The target is aklanonic acid methyl ester cyclase DauD.

Target sequence: MSAEENKALIRRFFEAIDHACKAGNADILDEFLAPDFVEHNPFPGIPPTRDGWKQAFMSFVAGAPGYHIVEDLIAEGDKVAGRITAYGKHEGDLFGIPATGKEIRMTGMAIWRIADGKIVEHWHETDQLGLLQQLGVIPALDQPE

Starting minibinder sequence: SRRKRRLRQLHIIVRYALFMMKQTMLAAIANDPSLSEEEKDAASAEVKELYKKLDDETDAEFAELIAQ

Here is the predicted structure of the unmutated complex.
Amino acid sequence: MSAEENKALIRRFFEAIDHACKAGNADILDEFLAPDFVEHNPFPGIPPTRDGWKQAFMSFVAGAPGYHIVEDLIAEGDKVAGRITAYGKHEGDLFGIPATGKEIRMTGMAIWRIADGKIVEHWHETDQLGLLQQLGVIPALDQPE
Amino acid sequence: SRRKRRLRQLHIIVRYALFMMKQTMLAAIANDPSLSEEEKDAASAEVKELYKKLDDETDAEFAELIAQ
């Protein structure tokens, strides 16, 4: 597939992610994630597999339902790199933290490898410090006292 | 009040710490080559049950402290 086709696949993947969030069901994501999909940066305790990724996604949706903005995509060869912003509201348990009702914004970068029209590998890093500050786990660095 | 706000923040910190401890133990179980899949499932279930109890006890204790 061309670089433009690979980028289009990732845009459709995020559309499907937001649909899965609304539906409360991640089965539509099997259209995008290969059966032998590998997550290289899994959350601790989560298998690095397609089912593991779907499990982690559904846990995040349960804690902070929302949507994603695909800010930038860059493609070369069989890989797409992306800059993504996720928005949600903390309405359930998230990272063990009971709902606070706060609006949350999480930024991140990812790389997807695509083969045979499906995502076969994923790497990602997110602004976890910013998220933990929004959730109240870590105080802001400029707080008095 | 300032006391109640600090207790709520501490409650959040404790819950996050418990969650990360649980996930670390689950990861160690999943990666242990000496365990069968059945043994991994059983050990993971025990960890999940333990941390559910700890979460419930933590919530109850902070609710009591905040009500004082």

All structures and effects on binding described here are computed predictions, not measurements.

The predicted interface for R2N+Y16M+F19I is far worse than that of the starting design, which is retained. In the original binder, Arg2 forms a salt bridge with target Glu145, Tyr16 rests on target Phe95, Ile97, Leu132 and Val137, and Phe19 meets target Phe43, Phe95 and Gly96. The variant cannot be placed reliably. Removing two aromatic rings from this hydrophobic surface is a plausible cause, although the substitutions cannot be separated.

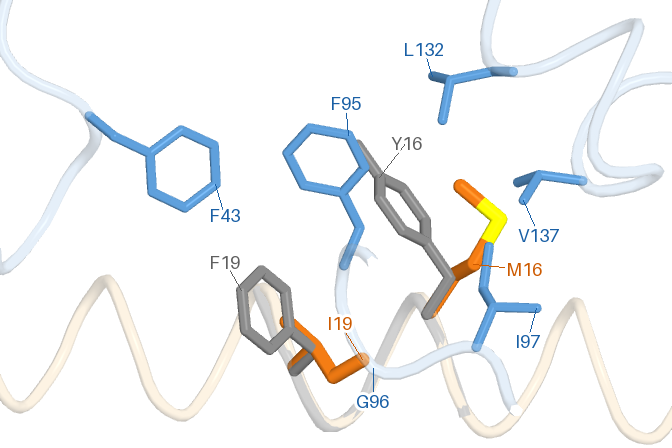
Y16M+F19I beside target Phe43, Phe95, Ile97 and Val137, with old side chains gray, new ones orange and target residues blue. Dashes in these pictures mark polar contacts in a single prediction; the text follows the consensus of the predictions, so the two can differ.

With R15H+F19H, the binder is expected to bind far less strongly, and the pair is discarded. Binder Arg15 ordinarily forms a salt bridge with target Asp93, hydrogen-bonds to the Gly96 backbone and lies against Gly96 and Pro98. No dependable binding mode emerges. Histidine, shorter and mostly neutral, may fail to replace arginine, and it is also more polar than the binder's Phe19.

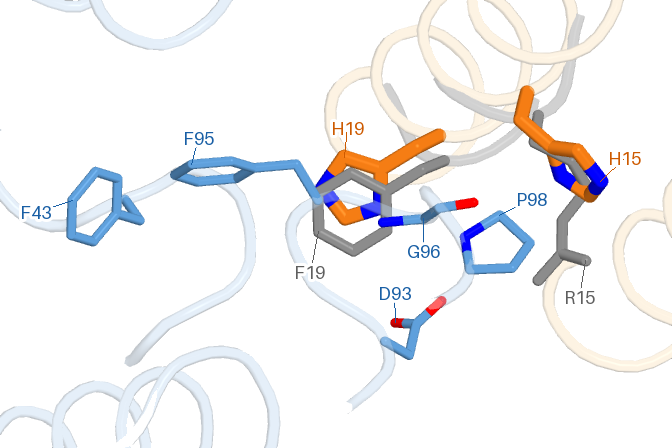
R15H+F19H with target Phe43, Asp93, Phe95, Gly96 and Pro98.

The A30L variant's affinity is estimated to be higher than that of the starting design, making it the best design so far. Ala30, late in the binder's first helix, has no steady contact, whereas leucine reaches target Pro47. The longer side chain probably extends the interface by covering the nonpolar proline ring.

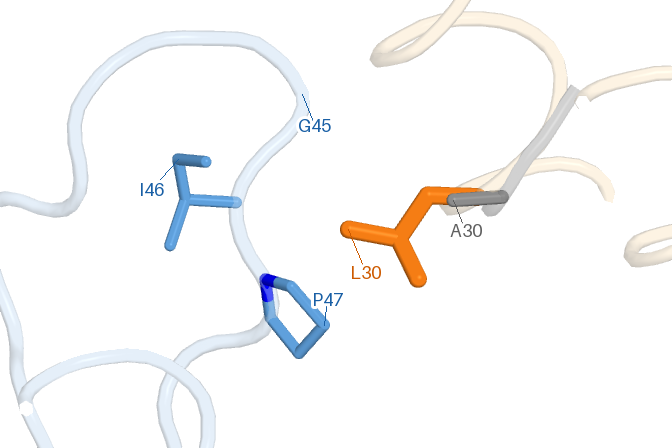
A30L with target Gly45, Ile46 and Pro47.

Y16F+F19L+Q23M amounts to a large predicted downgrade and is not kept. Binder Gln23 sits against target Phe43 and Pro44 and hydrogen-bonds to the Pro44 backbone, a bond that a methionine side chain cannot donate. The binder also loses the Tyr16 hydroxyl and the Phe19 ring. Without a trustworthy model of the complex, the responsible loss is unknown.

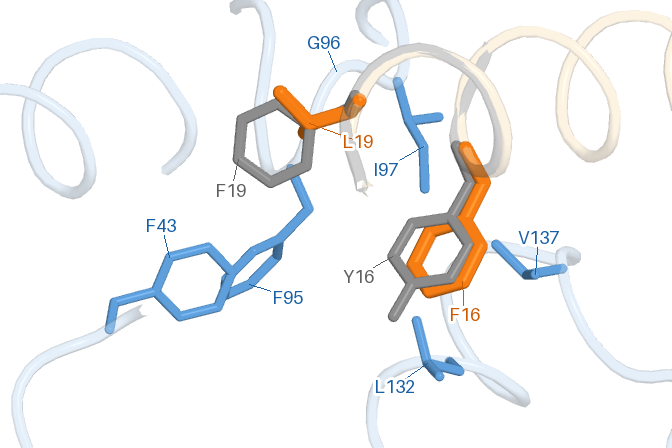
Y16F+F19L with target Phe43, Phe95, Ile97, Leu132 and Val137.

F19W+L30G weakens predicted affinity, so the A30L design stands. Binder Trp19 still meets target Phe95 and Gly96, but binder positions 19, 20 and 23 all lose their packing against target Phe43, suggesting that the larger ring disturbs its neighbours' fit. Binder Gly30 also gives up the contact with target Pro47.

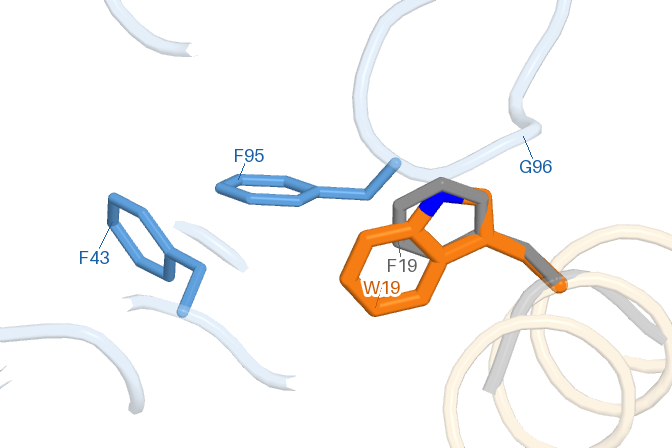
F19W with target Phe43, Phe95 and Gly96.

In the case of R15Y, modelled binding gets far worse, and arginine stays. The variant has no well-defined position on the target. This step isolates binder Arg15 and suggests that an aromatic ring cannot replace its charge pairing with target Asp93 and its hydrogen bond to the Gly96 backbone.

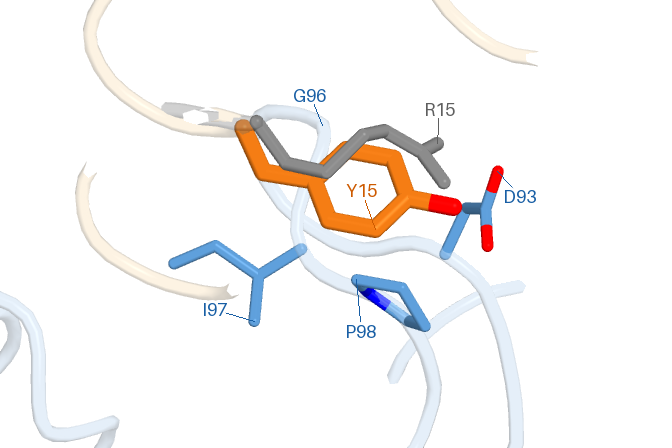
R15Y with target Asp93, Gly96, Ile97 and Pro98.

The predicted interface for R5E+I12Y+T24D is better than that of the best design so far, and all three substitutions are carried forward. Binder Ile12 contacts target Ile97 and Val137; tyrosine keeps Ile97 and exchanges Val137 for Pro98 and Thr100. Binder Glu5 loses arginine's marginal contact with target Glu145, while binder Asp24 newly grazes target Pro44. Position 12 changes its contacts most, but this does not establish it as the source of the gain.

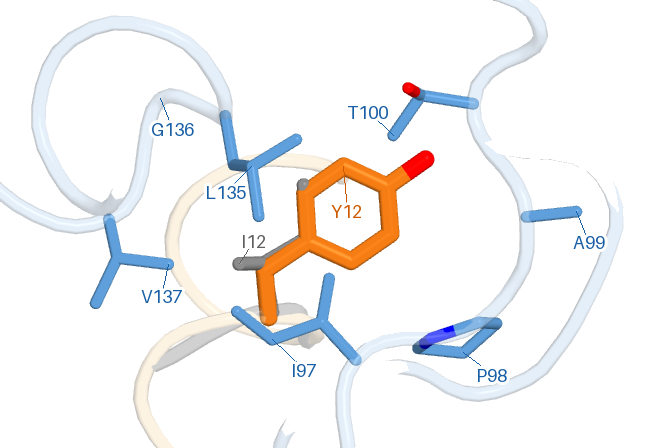
I12Y with target Ile97, Pro98, Thr100 and Val137.

With F19V+D24V+D59W, the binder is expected to bind far less strongly, and the set is dropped. Beforehand, binder Asp24 and the second helix's Asp59 only brush target Pro44 and Pro98, respectively. The variant's contacts cannot be assigned. Valine may be too short to replace binder Phe19 against target Phe43 and Phe95, and its branching suits a helix poorly.

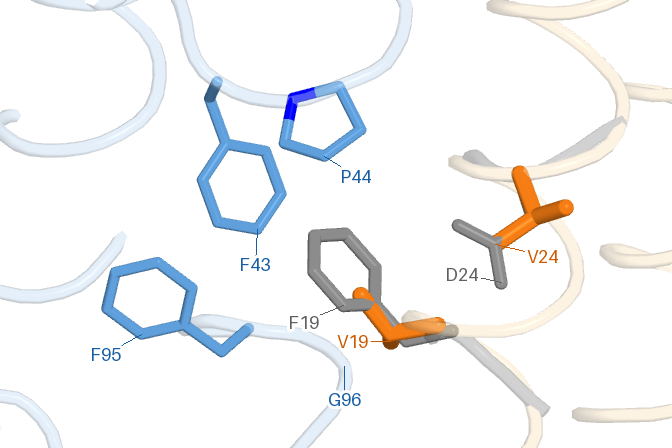
F19V+D24V with target Phe43, Pro44, Phe95 and Gly96.

The R15Y+L30I variant's affinity is estimated to be far lower than that of the best design so far, which is unchanged. Again, no reliable complex is obtained once the salt bridge to target Asp93 is removed. R15Y alone was similarly damaging, so little can be inferred about how binder Ile30 suits target Pro47.

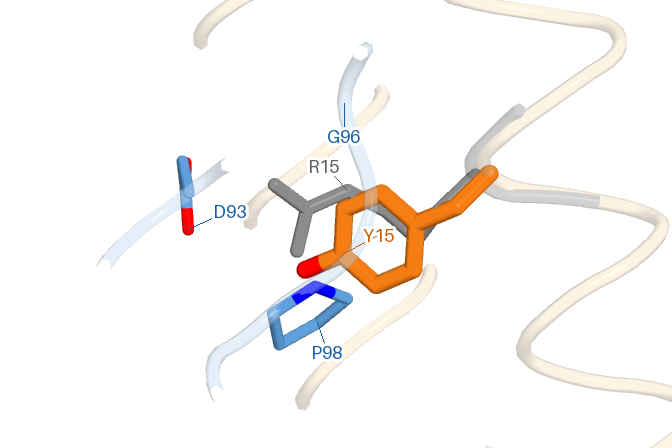
R15Y with target Asp93, Gly96 and Pro98.

Q23K+L26M represents a large downgrade in computed binding and is set aside. Binder Leu26 only skims target Gly45, whereas binder Gln23 provides both packing and a backbone hydrogen bond at target Pro44. The variant's placement is uncertain, but trading a neutral amide for a charge beside target Phe43 and Pro44 could be costly.

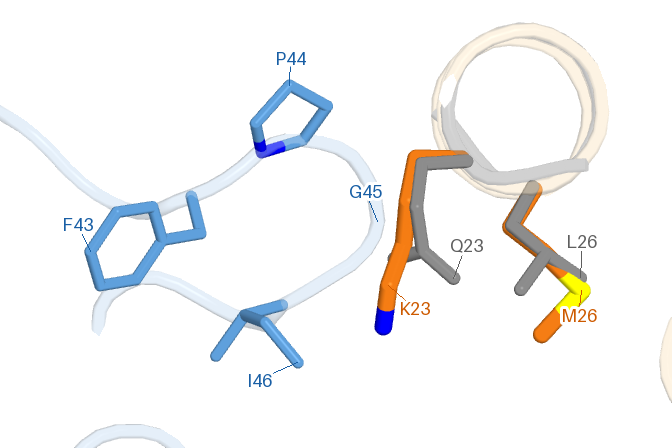
Q23K+L26M with target Phe43, Pro44, Gly45 and Ile46.

I13V+Q23V sharply weakens predicted affinity and is not adopted. It shortens binder Ile13, which leans on target Val137, and removes the amide through which binder Gln23 bonds to the target backbone. No credible arrangement of the two chains results, and either loss could contribute.

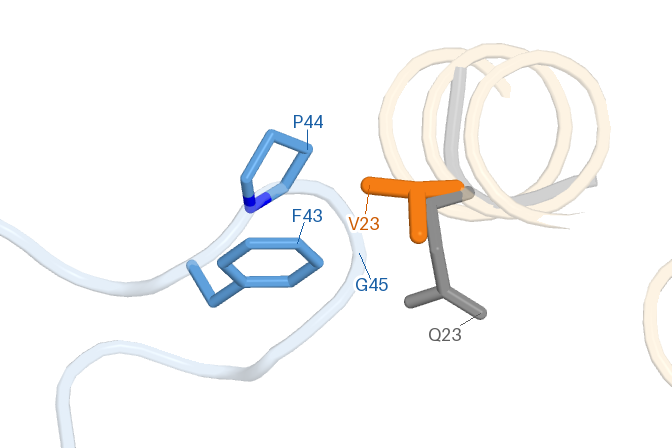
Q23V with target Phe43, Pro44 and Gly45.

As for H11Y+Y12I, modelled binding gets better, and this variant becomes the best design so far. Binder His11 hardly reaches target Pro98, but tyrosine settles against it, a commonly favorable pairing of aromatic and proline rings. Binder position 12 returns to isoleucine, keeping target Ile97 and regaining Val137 in place of Pro98 and Thr100. The pair may succeed by covering Pro98 and Val137 at once.

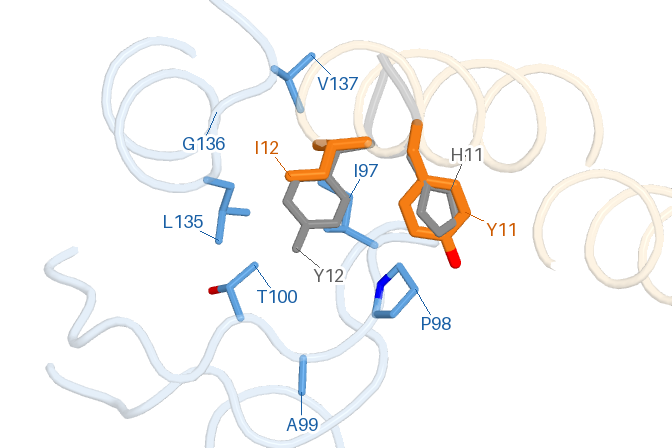
H11Y+Y12I with target Ile97, Pro98, Thr100 and Val137.

The predicted interface for I12S+A27Q is better than that of the best design so far, and both substitutions are kept. Binder Ala27 contacts only target Pro44; glutamine adds packing against Gly45 and a hydrogen bond to its backbone. Binder Ser12 makes only glancing contacts where isoleucine rested on target Ile97 and Val137. The new bond may offset that loss, but neither substitution is tested alone.

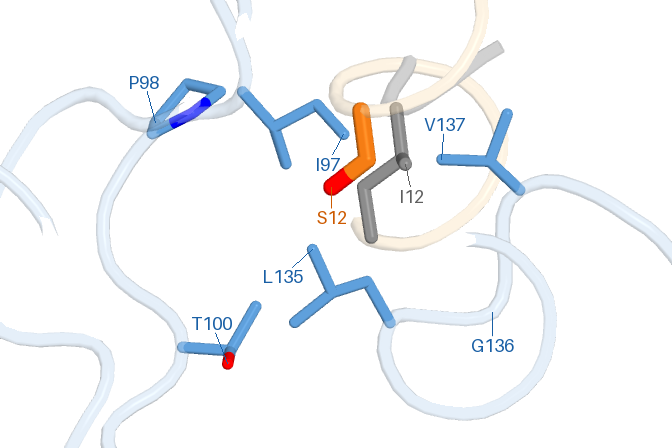
I12S with target Ile97, Pro98, Thr100 and Val137.

With Q9F, the binder is expected to bind less strongly, so glutamine remains. Binder Gln9 hydrogen-bonds to the backbone of target Gly136, whereas phenylalanine lies against Gly136 and Pro139. The nonpolar contact apparently does not compensate for the lost bond to this loop.

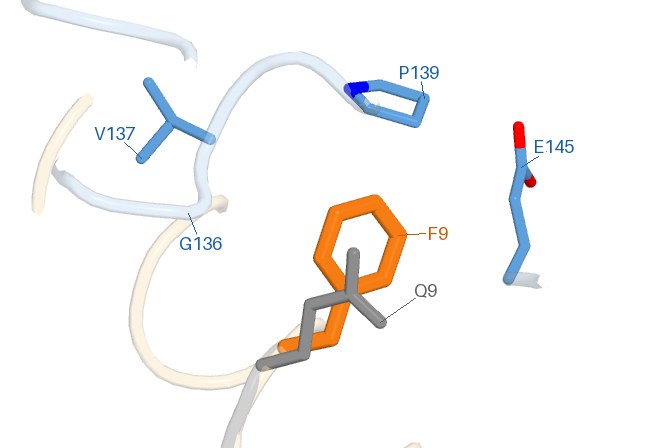
Q9F with target Gly136, Val137 and Pro139.

The Q27G+P33D variant's affinity is estimated to be close to that of the best design so far, which it does not replace. Binder Gly27 loses the packing and hydrogen bond of glutamine and scarcely meets target Gly45. Position 33, in a binder loop, has no steady contact before or after. The contacts do not explain this outcome, which cautions against crediting the earlier gain to Gln27 alone.

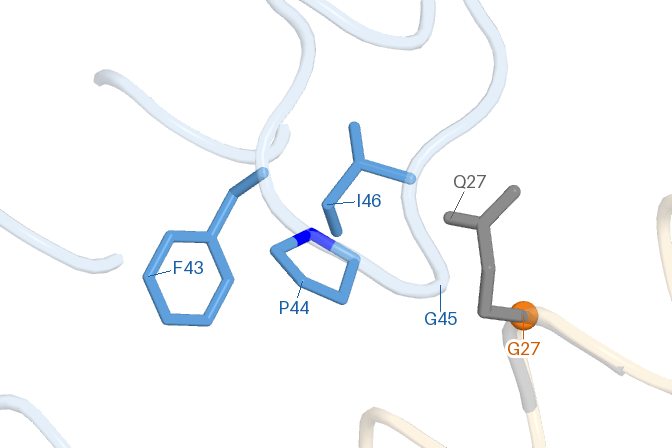
Q27G with target Phe43, Pro44, Gly45 and Ile46.

F19W+Q27L counts as a predicted downgrade and is discarded. As in the earlier step with tryptophan, binder position 19 keeps target Phe95 and Gly96, while it and binder Met20 and Gln23 lose their packing with target Phe43. The recurrence points to a poor fit for the larger ring, although binder Leu27 also forfeits the hydrogen bond to target Gly45 and most of the nearby packing.

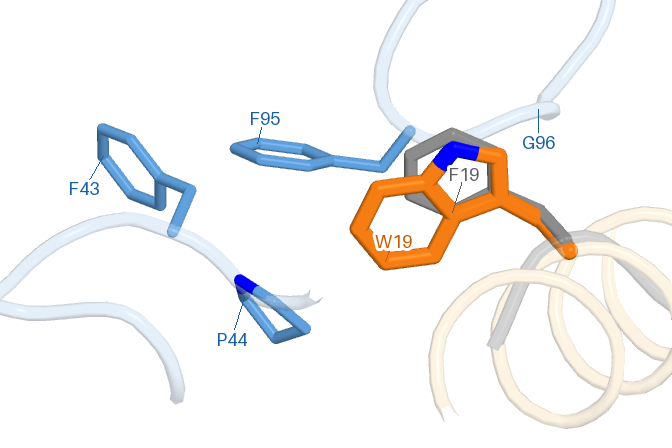
F19W with target Phe43, Pro44, Phe95 and Gly96.

Y11I+M20W greatly weakens predicted affinity and is not carried forward. Binder Ile11 loses the contact that tyrosine makes with target Pro98. Binder Trp20 keeps methionine's contact with target Phe43 and adds Pro44. Uncovering Pro98, crowding at position 20, or both may be responsible, but the contacts alone do not account for so large a decline.

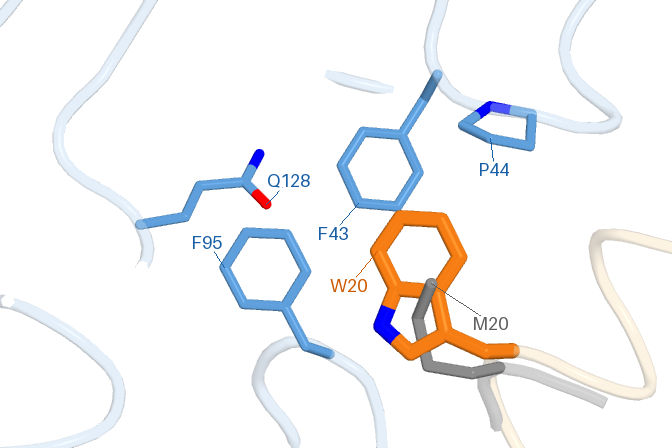
M20W with target Phe43, Pro44, Phe95 and Gln128.

The best design overall carries R5E+H11Y+I12S+T24D+A27Q+A30L. It is predicted to bind far better than the starting design, and its interface is modelled with confidence.

Final sequence: SRRKERLRQLYSIVRYALFMMKQDMLQAILNDPSLSEEEKDAASAEVKELYKKLDDETDAEFAELIAQ

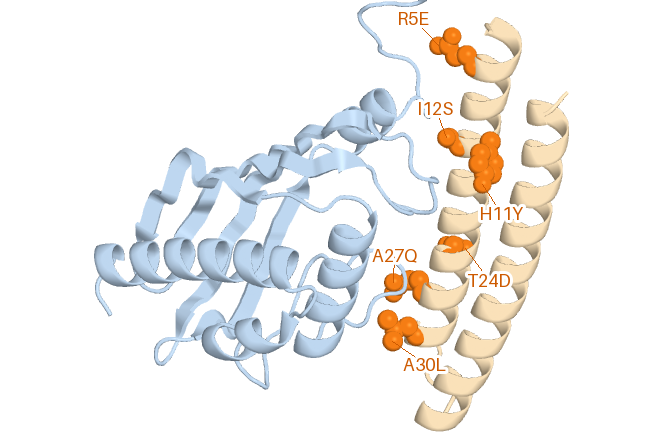
The whole final complex, with the target pale blue, the binder pale orange and side chains that differ from the start shown as orange spheres.

The predictions favor a helix that covers the nonpolar residues of the target's loops while hydrogen-bonding to their backbone. Single substitutions give the clearest support to three binder residues: Arg15, which pairs with target Asp93 and the Gly96 backbone; Gln9, which bonds to the target Gly136 backbone; and Leu30, which reaches target Pro47.

Combined substitutions and modelled contacts further favor aromatic binder residues, with Tyr11 on target Pro98, Tyr16 on the patch around target Ile97, and Phe19 against target Phe43 and Phe95. Binder Gln23 supplies a neutral amide for the target Pro44 backbone, and nonpolar Ile13 and Met20 cover target Val137 and Phe43. Binder positions 12 and 27 appear more tolerant. The predictions argue against exchanging Gln9 or Arg15 for aromatic rings. They also disfavor every variant that replaces Phe19 or Gln23, although those positions change only alongside others.